# Nanobody changes against a DUF2914 domain-containing protein

The target was a bacterial DUF2914 domain-containing protein.

Target sequence: MIILTGEQMFTIIGSMAIEIDEPIKVGAVFSRGEVRPVWFSWKGRQVKIKETAFTWKSREGRAVILHFSVTDGQGLYEVCYNKESLGWRITKSEEQ

Starting nanobody, numbered sequentially: QVQLVESGGALVQPGGSLRLSCAASGFTQRILFMRWYRQAPGKEREWVAGMAVRYGITSYEDSVKGRFTISRDDARNTVYLQMNSLKPEDTAVYYCNVLTSDNYWGQGTQVTVSS

All structures and binding outcomes reported here were computed, and none came from an assay.

## L99→Y and S101→I

With L99→Y and S101→I, predicted binding went down sharply from the parent, here the starting design. In the parent's CDR3, L99 lay against target E51 and T71, while S101 touched target G73 and hydrogen-bonded through its backbone to target K50. The mutant could not be placed reliably on the target, and neither change could be blamed alone.

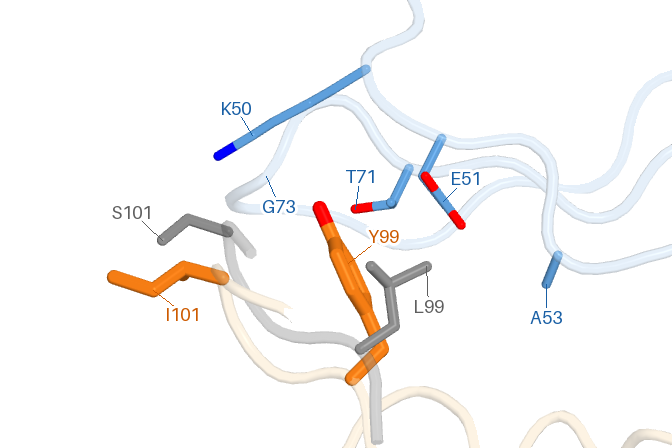
L99→Y and S101→I, with old side chains gray, new ones orange, and target K50, E51, T71 and G73 blue. Throughout, dashed lines are the polar contacts of just the one model drawn; the text goes by what most predictions agree on, which may be fewer bonds.

## R35→M

In the models, R35→M rendered the binder far less sticky toward the target. R35, in CDR1, had formed a salt bridge with target E51 and a hydrogen bond to the backbone of target A53. Methionine cannot replace that chemistry, which probably explained why no convincing binding mode emerged.

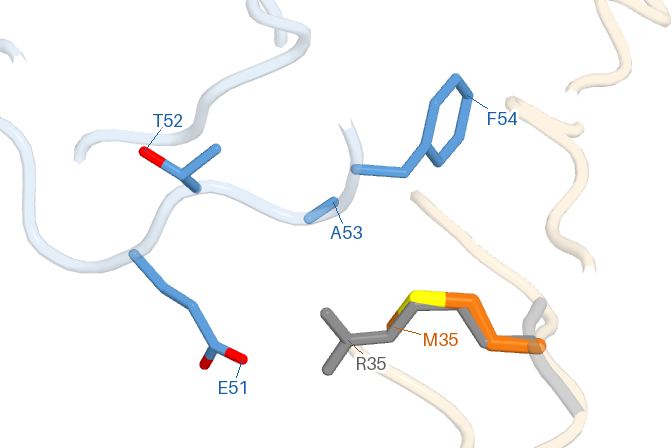
R35→M laid onto the parent's pose, near target E51 and A53.

## F33→L and S101→V

After F33→L and S101→V, the binder was predicted to hold the target more loosely than the parent did. The CDR1 ring of F33 had covered target A53, F54, S69, V70, T71 and L76. Leucine may have underfilled this patch, but the mutant's placement was uncertain, and the CDR3 valine could also have contributed.

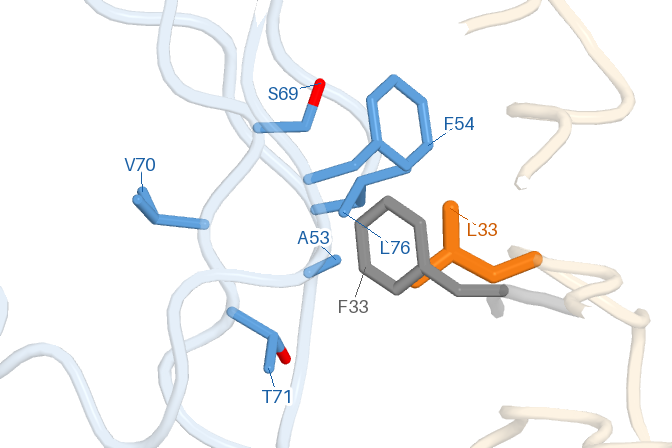
F33→L beside target A53, F54, T71 and L76.

## I57→T

With I57→T, predicted binding went up greatly, and this mutant became the parent. In CDR2, I57 had rested on target K92, whereas threonine packed against target W56 and E78 and hydrogen-bonded to the latter. The binder also shifted, bringing its F27 and I31 onto target M9 and its L32 onto target L76. Threonine retains isoleucine's branching but offers a hydroxyl, which plausibly suited the nearby carboxylate.

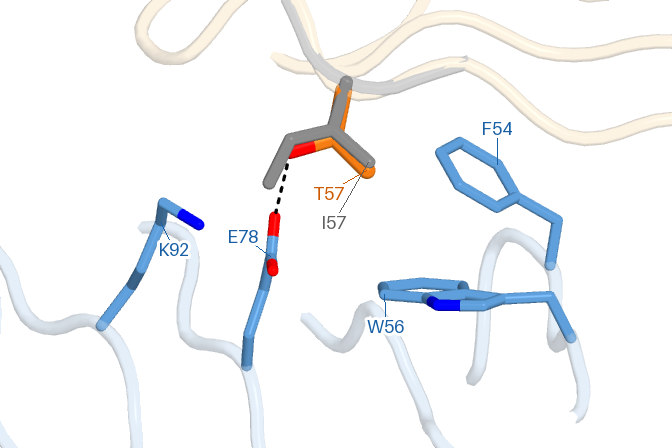
I57→T near target W56, E78 and K92, with the old binder laid onto the new pose.

## T57→N and T58→W

Together, T57→N and T58→W made the modelled binder less sticky. N57 still hydrogen-bonded to target E78 and reached target Q8, but packed against target F54 instead of W56. Binder T58 had only grazed target F54, whereas W58 met target M9. The pose shifted, and binder F27, I31 and M34 lost their hold on target M9 and F10, which may have outweighed the new contacts.

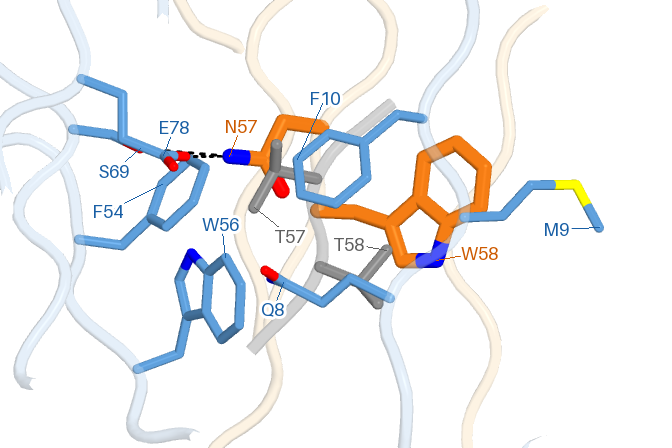
T57→N and T58→W with target Q8, M9, F54, W56 and E78.

## Y55→L

After Y55→L, the binder was predicted to grip more tightly than the parent, and the change was kept. In CDR2, Y55 had contacted target A17, L76 and K92 and hydrogen-bonded to the backbone of target S93 and E94. Leucine nestled among target A17, L76, Y77, E78, S93 and E94, with its own backbone bonding to target K92. Binder L32 also gained target T71 and G73. A compact, nonpolar side chain apparently fitted these strands well enough to offset tyrosine's lost bonds.

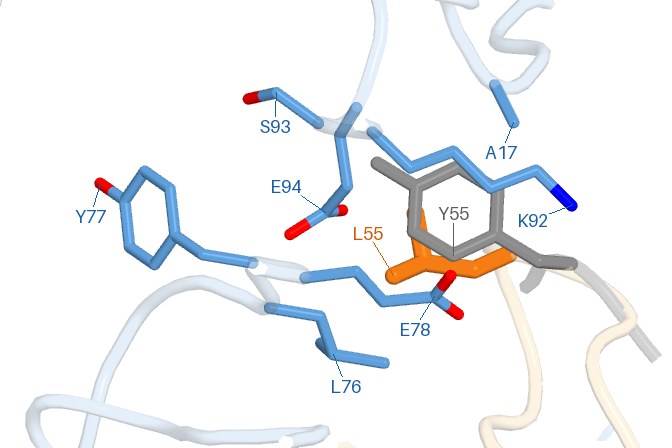
Y55→L among target A17, L76, E78, K92 and E94.

## L55→R

Predicted binding fell steeply with L55→R, and no dependable arrangement of the complex emerged. Although target E78 and E94 offered opposite charges, arginine was probably too long and polar for the space leucine had filled beside target A17 and L76.

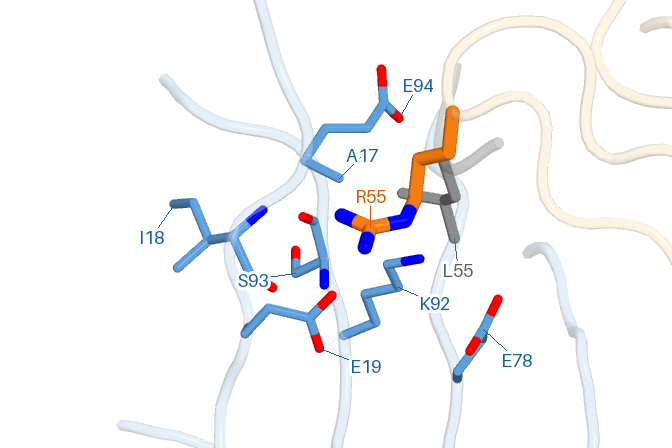
L55→R laid onto the parent's pose, near target A17, E78, K92 and E94.

## L99→Y

On its own, L99→Y left the modelled binder about as sticky as the parent, and it was not adopted. Tyrosine kept leucine's contact with target E51 and added target T71. The pose shifted, with gains and losses that seemed to cancel: binder F33, for example, gained target E51 but lost target F54. This tolerance cast suspicion on S101→I in the earlier pairing, although the parents differed.

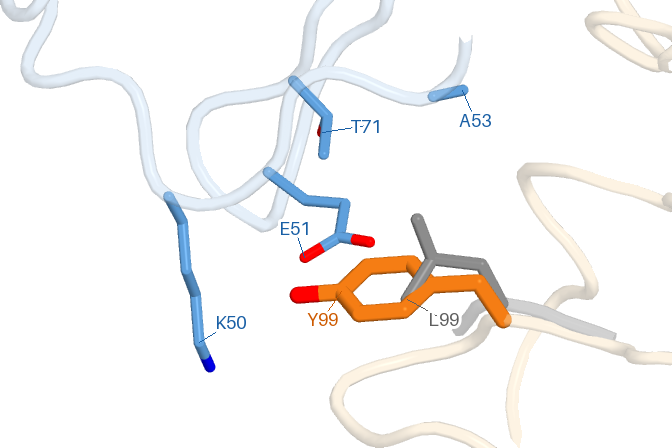
L99→Y beside target E51 and T71.

## R30→G and G50→L

After R30→G and G50→L, the predicted hold was far looser than the parent's, and the binder had no reliable placement. Glycine removed the CDR1 side chain that had formed a salt bridge with target E94 and a hydrogen bond to the backbone of target Q74. Leucine added bulk in CDR2, where G50 had just brushed target F54. Either could have caused the loss.

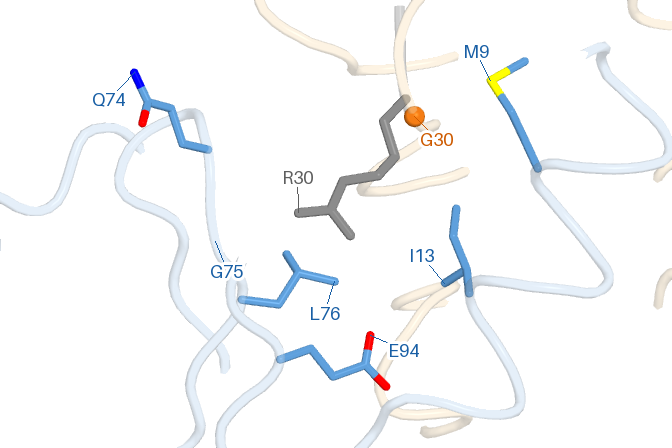
R30→G near target Q74 and E94.

## L32→S and F33→W

With L32→S and F33→W in CDR1, computed binding dropped sharply. S32 kept target L76 but lost leucine's contacts with target T71 and G73. W33 covered much the same patch as phenylalanine and hydrogen-bonded to target S69, yet binder R30 and N103 lost their bonds to target Q74 and E51, respectively. Thinner packing from serine, displacement by the larger ring, or both may have been responsible.

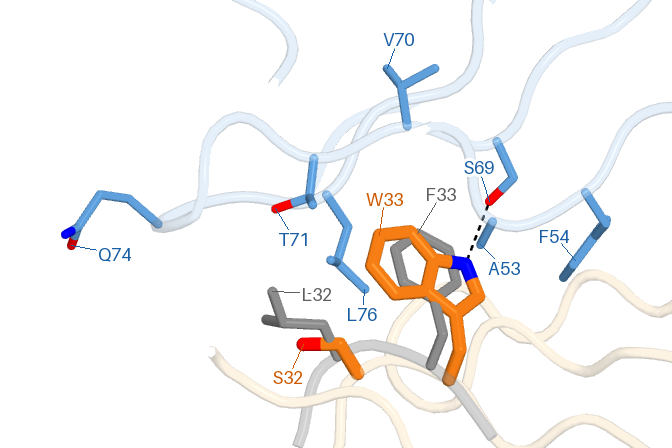
L32→S and F33→W against target F54, S69, T71 and L76.

## T28→L

In the models, T28→L rendered the binder less sticky. Neither residue at this CDR1 position touched the target consistently, so direct contacts did not explain the result. The pose did shift, costing binder R30 its salt bridge with target E94 and separating binder A24 and I31 from target F10.

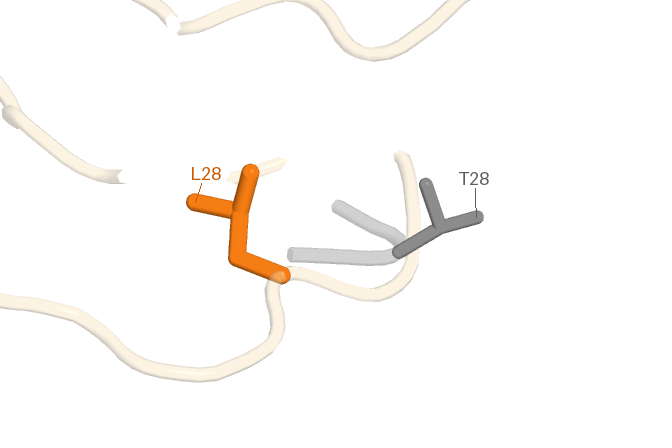
T28→L, with the old binder laid onto the new pose and no target residue close enough to draw.

## R54→S and T58→I

After R54→S and T58→I in CDR2, the binder was expected to hold on more tightly than the parent, and both changes were carried forward. R54 had hydrogen-bonded to target S15 and formed a salt bridge with target E94. Serine instead hydrogen-bonded to that glutamate, while neighbouring binder L55 gained packing against target K92. Binder position 58 made no lasting contact before or after. The smaller serine may have let the loop settle, but neither change was tested alone.

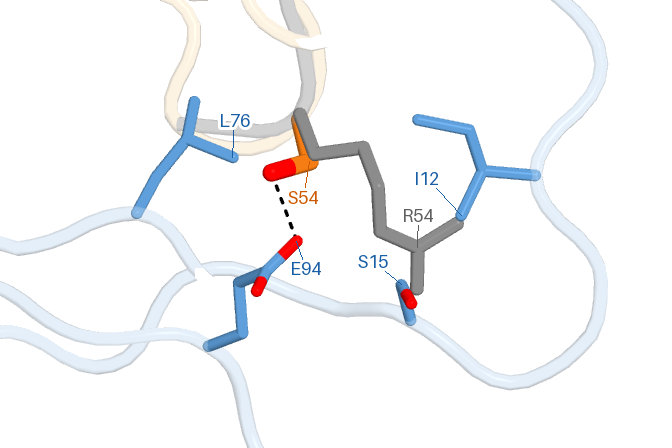
R54→S near target S15 and E94.

## F33→M and R35→N

Predicted binding went far down with F33→M and R35→N. Of the patch under phenylalanine, methionine retained only target A53 and L76. Asparagine merely skimmed target F54, losing arginine's salt bridge to target E51 and its bond to the backbone of target A53. As with earlier mutants here, CDR1 appeared to need both a broad ring and a long, positive side chain.

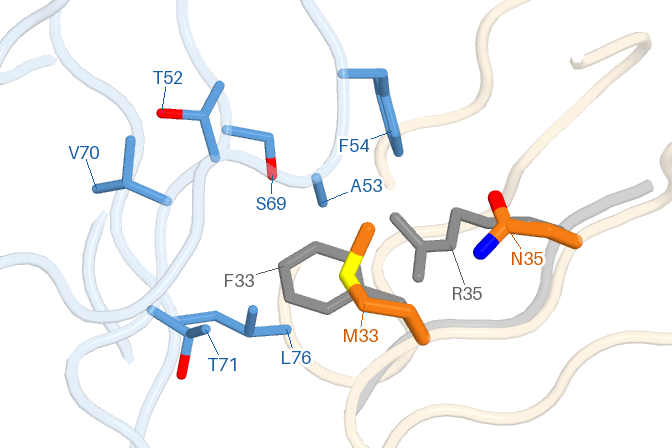
F33→M and R35→N with target A53, F54, T71 and L76.

## V53→R

V53→R made the binder less sticky in the predictions. This CDR2 valine had lain at the edge of target F10, I12 and L76, whereas arginine formed a salt bridge with target E94. The contacts alone did not explain the decline, though that glutamate already had partners in binder R30 and S54.

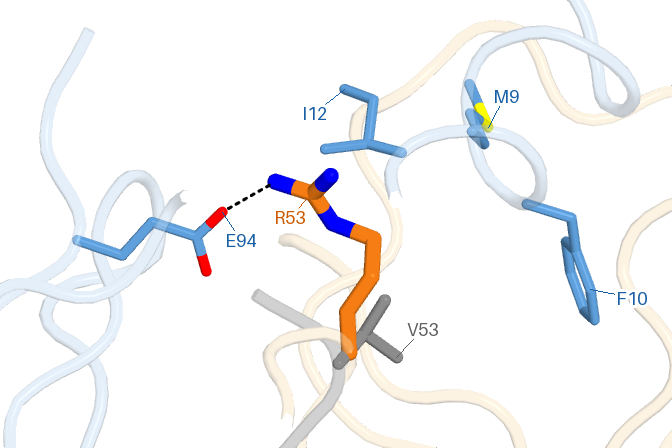
V53→R near target F10, I12 and E94.

## A52→T and N103→Y

After A52→T and N103→Y, the modelled binder held on far more loosely than the parent. In CDR2, threonine pressed against target F54 and L76, which alanine had scarcely reached. In CDR3, tyrosine preserved the hydrogen bond to target E51 and added packing there. However, binder F33 lost target F54 and S69, and binder L32 lost target T71, suggesting that added bulk at either site disturbed CDR1.

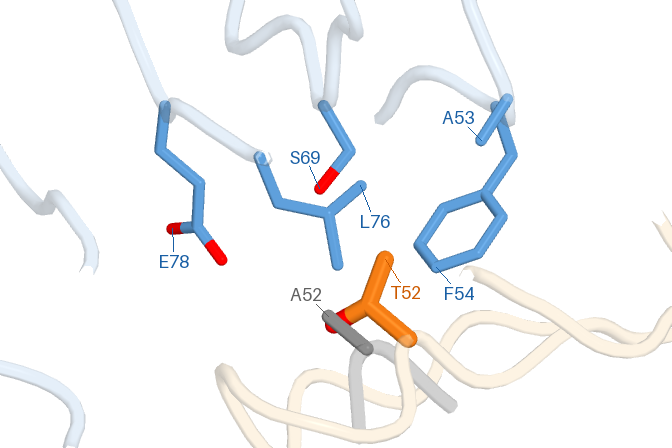
A52→T beside target F54, S69 and L76.

## L55→Y

With the reversion L55→Y, predicted binding went down. Tyrosine still met target A17, L76, E78 and K92, but lost the backbone bond to target K92 and the packing against target Y77, S93 and E94. Leucine was thus preferred in two backgrounds, probably for its shape.

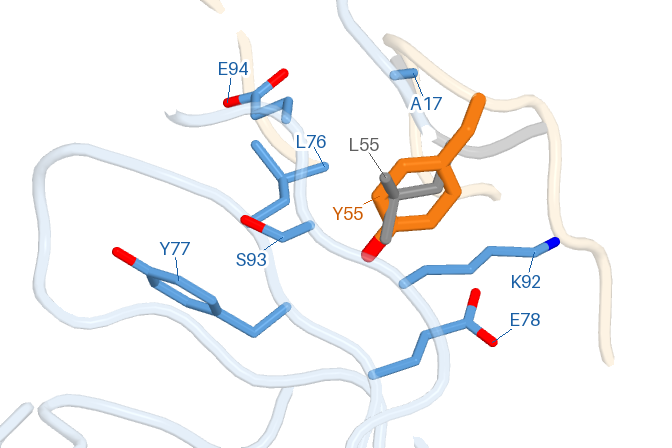
L55→Y among target A17, L76, E78, K92 and E94.

## G50→S

In the models, G50→S rendered the binder much less sticky. Serine packed against target F54, which glycine had hardly touched, while binder R35 and S59 lost packing against target A53 and W56, respectively. Even a small side chain here seemed to prop the surfaces apart.

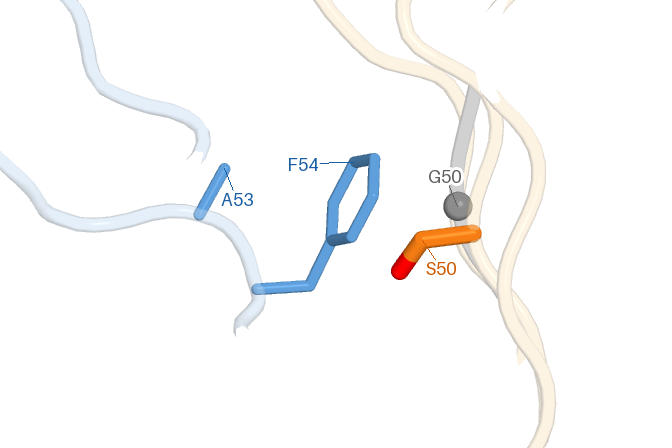
G50→S beside target A53 and F54.

## G50→N and S59→T

After G50→N and S59→T in CDR2, the predicted grip was far looser than the parent's. Binder T59 kept serine's contacts with target F54 and W56, and N50 pressed on target F54. Elsewhere, binder F33 lost target V70, R35 lost packing against target A53, and N103 lost its bond to target E51. Crowding at position 50 was the likelier cause, given the effect of G50→S alone.

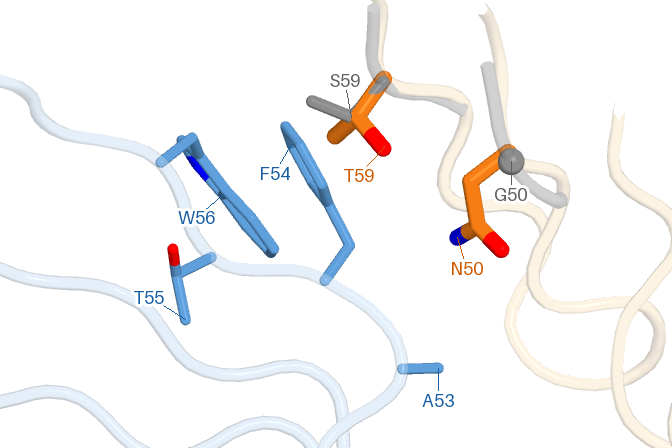
G50→N and S59→T near target F54 and W56.

## Final design: R54→S, Y55→L, I57→T and T58→I

The best design carried these four CDR2 changes. It was predicted to bind far better than the starting nanobody, and its interface was modelled with confidence.

Final sequence: QVQLVESGGALVQPGGSLRLSCAASGFTQRILFMRWYRQAPGKEREWVAGMAVSLGTISYEDSVKGRFTISRDDARNTVYLQMNSLKPEDTAVYYCNVLTSDNYWGQGTQVTVSS

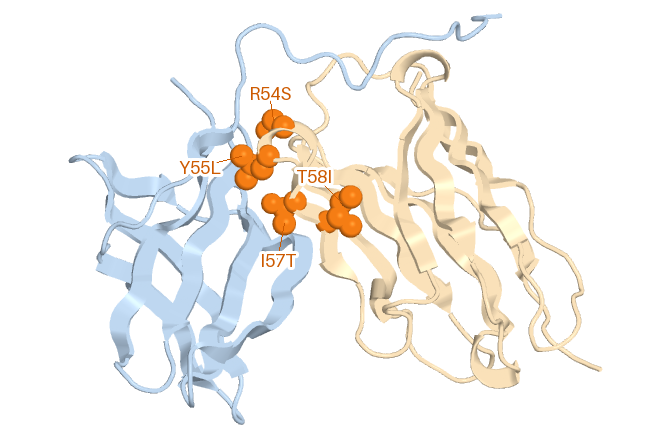
The final complex, with the target pale blue, the binder pale orange, and side chains that differ from the start as orange spheres.

## What the predictions favored

The predictions favored a CDR1 with phenylalanine at 33 spread across the target's strands, leucine at 32 beside it, and arginines at 30 and 35 paired with target E94 and E51. Binder I31 and M34 added nonpolar contacts with target M9 and F10, while S101 and N103 in CDR3 hydrogen-bonded to target K50 and E51. Binder position 99 accepted leucine or tyrosine.

In CDR2, they favored compact side chains: leucine at 55 against target A17 and L76, and threonine at 57 bonding to target E78 and K92. Serine at 54, facing target E94, was favored in combination with isoleucine at 58.

They disfavored every replacement tried for binder G50, tyrosine or arginine at 55, arginine at 53, leucine at 28, and every mutant that altered F33 or R35. An added contact or salt bridge was not enough to improve predicted binding, especially when extra bulk near target F54 came at the expense of existing packing.